Scientist: A phenylalanine sits in a loop of our target, the DUF2922 domain-containing protein from Anaerosphaera, beside a strand and a helix.

The target sequence is: MENAKSLELELSDVNEKVLKLSMFDPKDDIAREDIVNFEQAIVSSNVFLGPTGNIKEVSKAYIKEINIKEIL

Our starting nanobody, numbered sequentially along the chain, is: EVQLVESGGGLVQPGGSLRLSCAASGRTSNIQAVGWFRQAPGKGRELVASINWDDGSTYYPDSVEGRFTISRDNAKRMVYLQMNSLRAEDTAVYYCAAIKLDTGYTAKLYWGQGTQVTVSS

Co-folded model of the target and the binder:
Amino acid sequence: MENAKSLELELSDVNEKVLKLSMFDPKDDIAREDIVNFEQAIVSSNVFLGPTGNIKEVSKAYIKEINIKEIL
Amino acid sequence: EVQLVESGGGLVQPGGSLRLSCAASGRTSNIQAVGWFRQAPGKGRELVASINWDDGSTYYPDSVEGRFTISRDNAKRMVYLQMNSLRAEDTAVYYCAAIKLDTGYTAKLYWGQGTQVTVSS
């Protein structure tokens, strides 16, 4: 299996429930500014809902990278 | 998988108009929201319009309110951005983005490749 890379965001709603949002093959230049801008867009727009209500913040953001080496 | 393809960008004079299109293909069920983002050189991506897929409610930041309009055609799987009264500061690559709900409390974010809009005299 090939290596895989994704940007993972945990979006917390107003009742502290988390929606996990994934984006495969993120661009190399993802900076903290990009996450803050996305958070502002999601929170201020109110067109995207979390599990129990409006999204209030991005509580966690990270790059997930999986490397598989075949032994046999 | 969802694939998004933007079109309609180009060169336009200040005060002019452009209409961007975003064609969605693939497994488009369970899309919750679609948005247009723009990115000027050296800056992060900025949301300029969004639409809720179920109820059609829209959002615009102050910088484009009254000038930009997002709309959709569900039968054609298209989302549009009408941009009027364009200014030099609107120059950017414009991206269509979609959020598709998965099972559980998970979702996927999809982006198109972008279309360049240049406002210059």

How do they meet?

Colleague: That phenylalanine, F48, lies against the binder's Q32 and I99. CDR3 pairs with the target's strand through backbone hydrogen bonds, while CDR2 and the framework meet the helix and loop. All structures and binding effects here are computed, not measured.

Scientist: The first step is T106D, in CDR3. Does the variant bind worse than the starting design?

Colleague: Yes, it is predicted to be worse, with no reliable pose. The threonine only grazes the target's L19 and K20, so the contacts don't explain the loss.

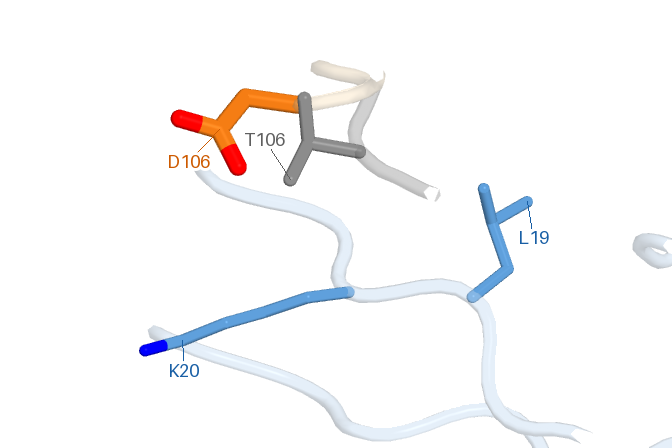
T106D near the target's L19 and K20, overlaid on the earlier pose, with the old side chain gray, the new orange and target residues blue. Dashes in these pictures mark polar contacts in a single prediction; the text goes by what most predictions agree on, which may be fewer bonds.

Scientist: What does Y59Q, in CDR2, do to binding?

Colleague: Predicted binding weakens. Tyrosine rests on the target's S44 and S45 and hydrogen-bonds to S44; glutamine keeps only the S45 contact, perhaps for want of a broad ring. The binder's S50 gains contact with the target's V47, but N52 loses its bond to that backbone.

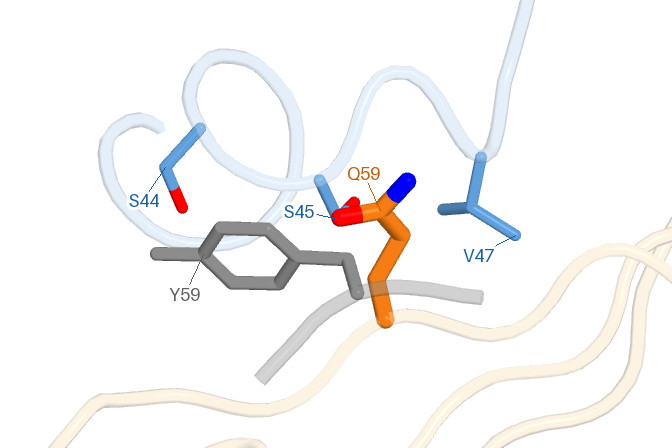
Y59Q with the target's S44, S45 and V47.

Scientist: How would L109I, in CDR3, affect complex formation?

Colleague: It is predicted to be strongly disfavoured, and no convincing pose emerges. Leucine nestles against the target's L21, M23 and F38 while its backbone bonds to S22. Isoleucine branches closer to the backbone, which might matter in this design.

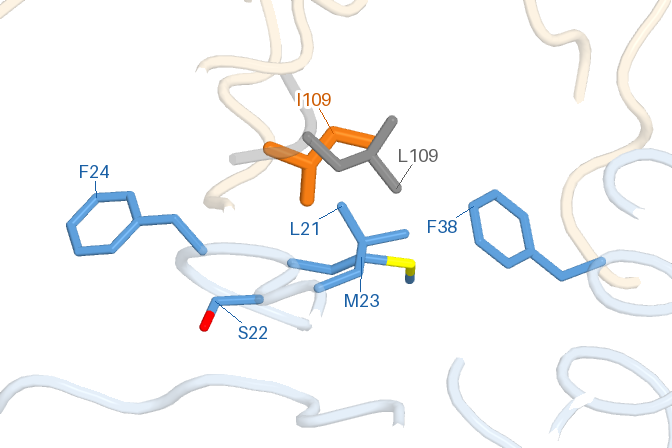
L109I with the target's L21, S22, M23, F24 and F38.

Scientist: Where does Y105P, also in CDR3, rank?

Colleague: About level with the start in the predictions. Proline gives up the contact with the target's P51 but keeps the backbone bond to K20, suggesting the tyrosine ring is dispensable. The binder's Q32 shifts from the target's F48 to L49, and A33 takes up F48.

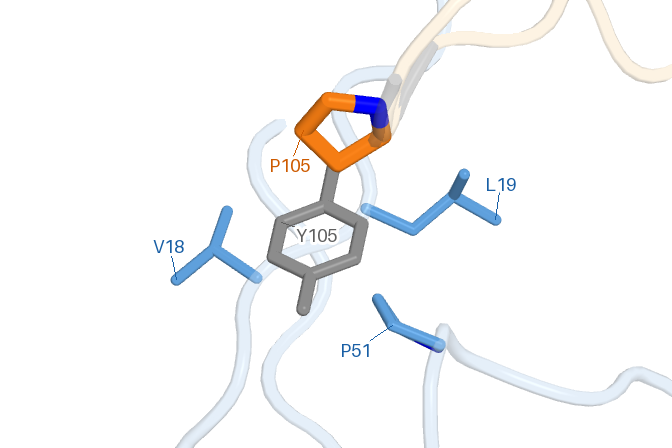
Y105P with the target's V18, L19 and P51.

Scientist: Does S50D, in CDR2, bind more tightly?

Colleague: Yes, it is predicted to, and becomes the best design so far. Serine hardly reaches the target's S45 and V47. Aspartate hydrogen-bonds to S45 and rests against V47, apparently outweighing the loss of the binder's Q32 bond to the target's L49 backbone.

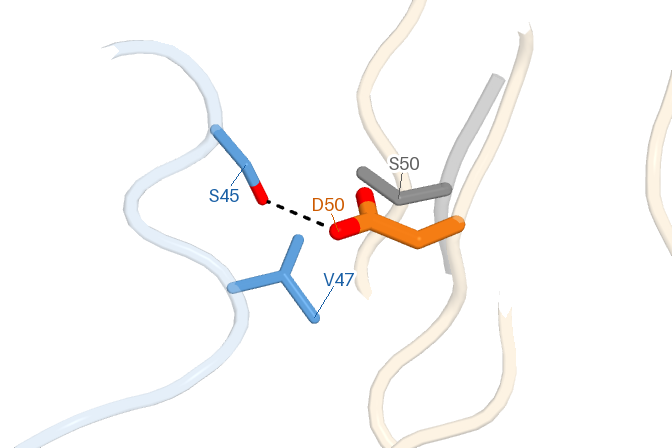
S50D with the target's S45 and V47.

Scientist: With D50 carried forward, is Y105P plus L109I worse than the best design so far?

Colleague: Yes, the pair is predicted to be worse. Proline again loses the target's P51 and keeps the K20 bond, while isoleucine retains all of leucine's contacts. Neither edit can be singled out.

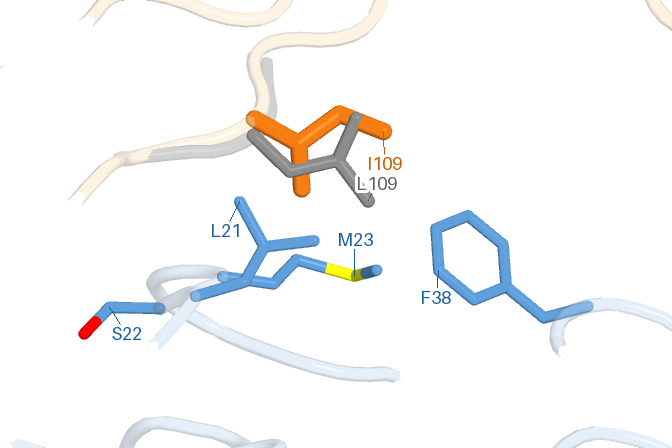
L109I with the target's L21, S22, M23 and F38.

Scientist: What follows from Y59I with the CDR3 edit I99T?

Colleague: Much weaker predicted binding, without a dependable pose. One edit removes the ring over the target's S44 and S45; the other puts a smaller, polar side chain where isoleucine meets F48. Either could be costly.

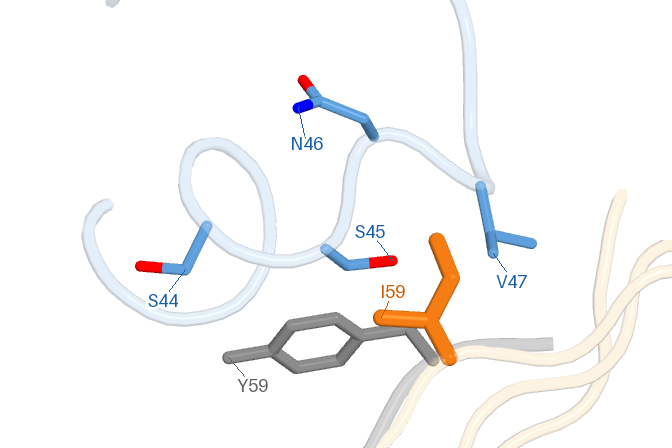
Y59I overlaid on the earlier pose, with the target's S44, S45, N46 and V47.

Scientist: What is the forecast for N52R and T58N, both in CDR2?

Colleague: Complex formation is predicted to be about unaffected. In this design N52 only brushes the target's V47, whereas arginine bonds to its backbone and lies against V47 and L49. Position 58 stays marginal. The added contacts bring no evident gain.

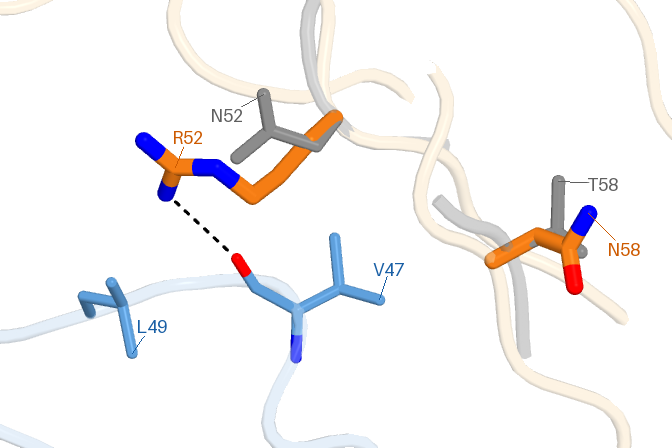
N52R and T58N with the target's V47 and L49.

Scientist: How does A107N with L109H rank?

Colleague: Far below the best design so far, with no trustworthy predicted pose. The binder's A107 touches the target's L19 and bonds to the K20 and S22 backbone, while L109 sits among nonpolar side chains. Polar replacements may disturb this pairing, though their effects can't be separated.

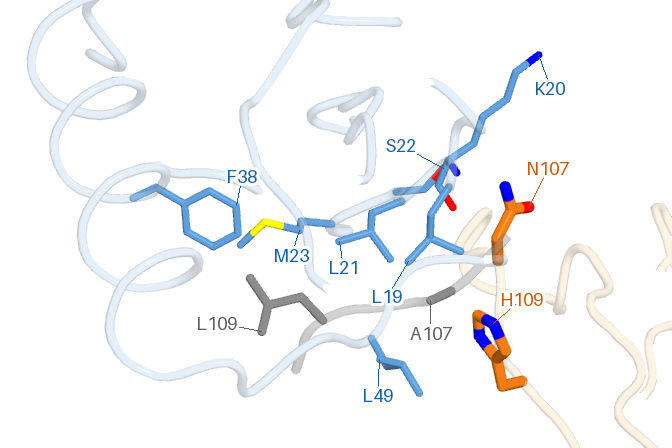
A107N and L109H with the target's L19, K20, L21, S22, M23, F38 and L49.

Scientist: Does L109I alone tighten binding now that D50 is present?

Colleague: No, predicted binding is essentially unchanged, so leucine stays. Isoleucine keeps the contacts with the target's L21, M23 and F38 and the S22 bond. Its earlier penalty therefore can't be a simple misfit; perhaps D50 steadies the complex enough to accommodate it.

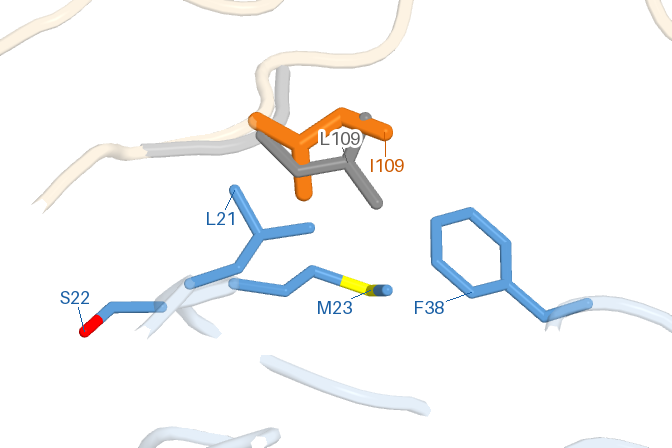
L109I beside the target's L21, S22, M23 and F38.

Scientist: Is Y59F with Y105R any worse?

Colleague: No, the predictions are comparable. Phenylalanine still covers the target's S44 and S45, suggesting the ring matters more than the hydroxyl. Arginine keeps the P51 contact and K20 bond and also reaches the target's K17. Neither edit is kept.

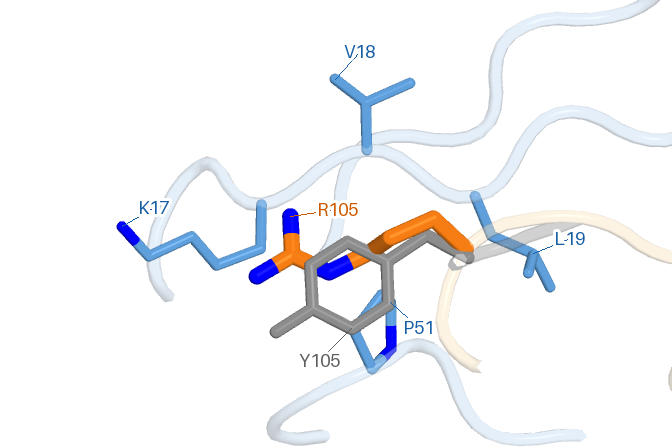
Y105R with the target's K17, V18, L19 and P51.

Scientist: What happens with G104D and T106D together in CDR3?

Colleague: Predicted binding strengthens, and both are carried forward. Glycine has no lasting contact, D104 just skims the target's L19 and P51, and position 106 still grazes L19 and K20. These contacts don't explain the gain. Acidic side chains might suit the target's nearby lysines, but no salt bridge appears, and T106D alone hurt the starting design.

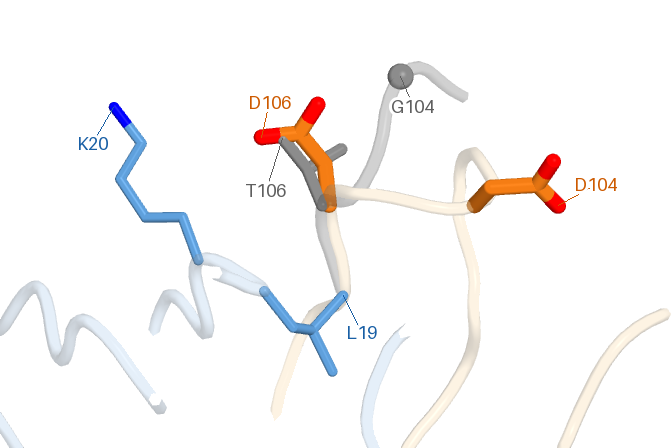
G104D and T106D with the target's L19 and K20.

Scientist: What should we expect from A33Q in CDR1 with I51L in CDR2?

Colleague: Complex formation is predicted to be strongly disfavoured. Alanine only brushes the target's V47 and F48, while glutamine bonds to the V47 backbone and presses on F48. Position 51 loses its faint touch on V47. The contacts leave so large a drop unexplained.

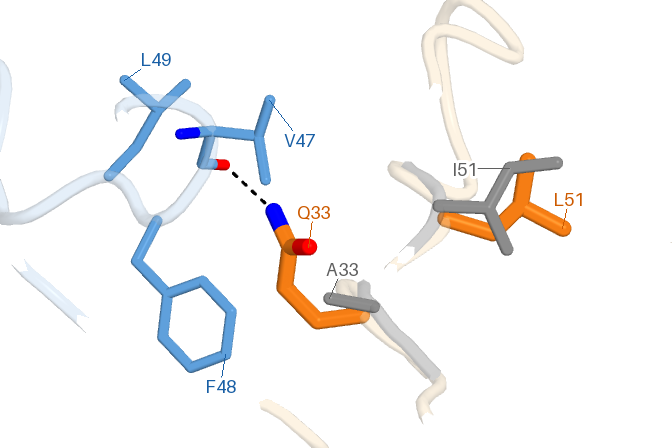
A33Q and I51L with the target's V47, F48 and L49.

Scientist: Where would W53L in CDR2 with K108I in CDR3 rank?

Colleague: Above the best design so far in the predictions, so both stay. Position 53 has no persistent contact either way. Isoleucine, like lysine, lies on the target's F24, and a nonpolar side chain may suit that ring better, though neither edit is isolated. The binder's A33 and F37 also gain contact with the target's F48 and A41, respectively.

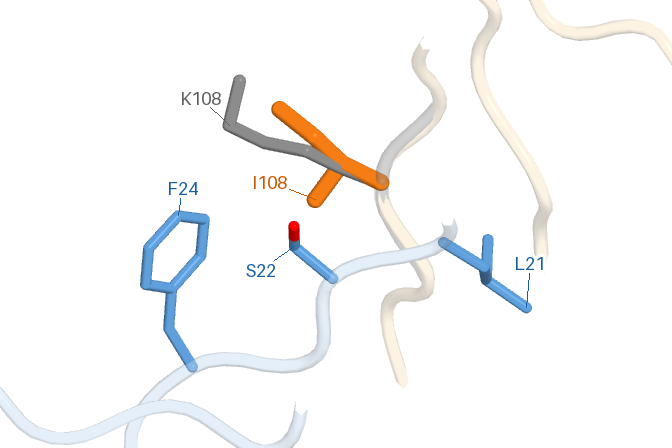
K108I with the target's L21, S22 and F24.

Scientist: Does T58I with L109I bind more tightly?

Colleague: No, predicted binding is about the same, and neither is kept. Position 58 still scarcely meets the target's V47, and I109 preserves leucine's contacts. The binder's F37 loses the target's A41, and I99 loses L21, at no clear cost.

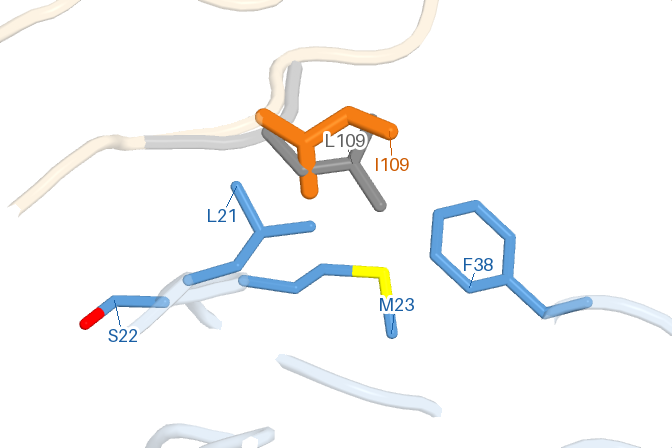
L109I among the target's L21, S22, M23 and F38.

Scientist: Is L109S worse than the best design so far?

Colleague: Yes, it is predicted to be far worse, and the pose shifts. Serine bonds to the target's K20 and S22 backbone and touches L21, but loses M23 and F38. The binder's F37 moves from the target's A41 to I42 and F48, and Q39 bonds to the D25 backbone, while Q32 loses F48 and N52 loses its V47 bond. New hydrogen bonds apparently can't replace leucine's nonpolar bulk.

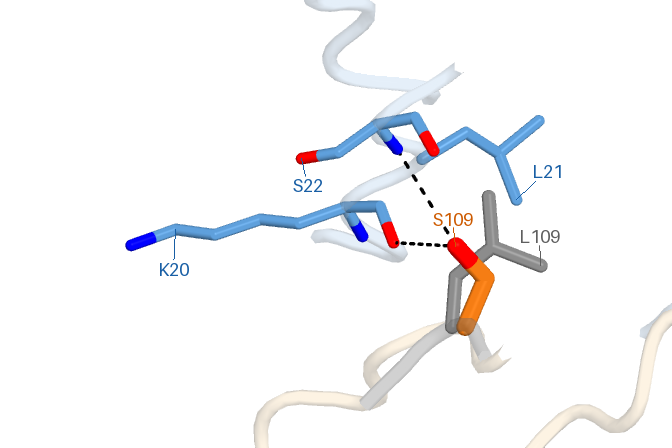
L109S with the target's K20, L21 and S22, the old binder overlaid on the new pose.

Scientist: Which design is best overall?

Colleague: The one carrying S50D, W53L, G104D, T106D and K108I. It is predicted to bind far better than the start, with a confidently modelled interface.

Its sequence is: EVQLVESGGGLVQPGGSLRLSCAASGRTSNIQAVGWFRQAPGKGRELVADINLDDGSTYYPDSVEGRFTISRDNAKRMVYLQMNSLRAEDTAVYYCAAIKLDTDYDAILYWGQGTQVTVSS

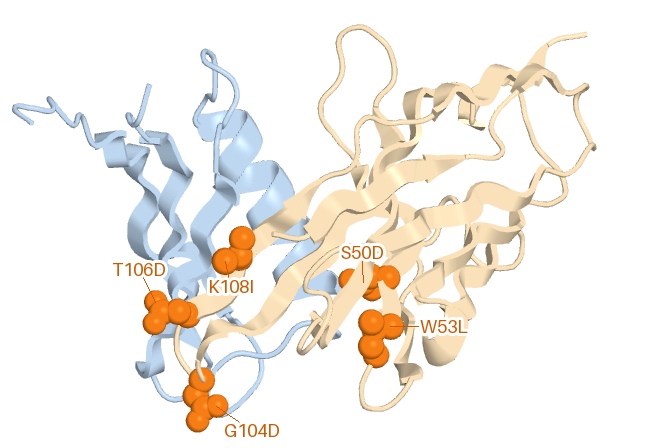
The whole final complex, with the target pale blue, the binder pale orange and side chains differing from the start as orange spheres.

Scientist: So what does this target want from a binder?

Colleague: The predictions favor CDR3 backbone pairing with the target's K20 and S22 through binder positions 105, 107 and 109. Position 109 wants a sizeable nonpolar side chain against the target's L21, M23 and F38: leucine most reliably, isoleucine in some backgrounds. Position 105 is more permissive.

They also favor aspartate at 50 for the target's S45 and an aromatic ring at 59 over S44 and S45. Binder residues Q32, A33 and I99 surround the target's F48, I108 covers F24, and framework residues F37, L47 and W111 meet the helix and M23. The aspartates at 104 and 106 are supported only as a pair, as are L53 and I108.

Avoid serine at 109, glutamine at 59, and the pairs A107N with L109H, Y59I with I99T, and A33Q with I51L. An extra hydrogen bond alone does not promise better predicted binding.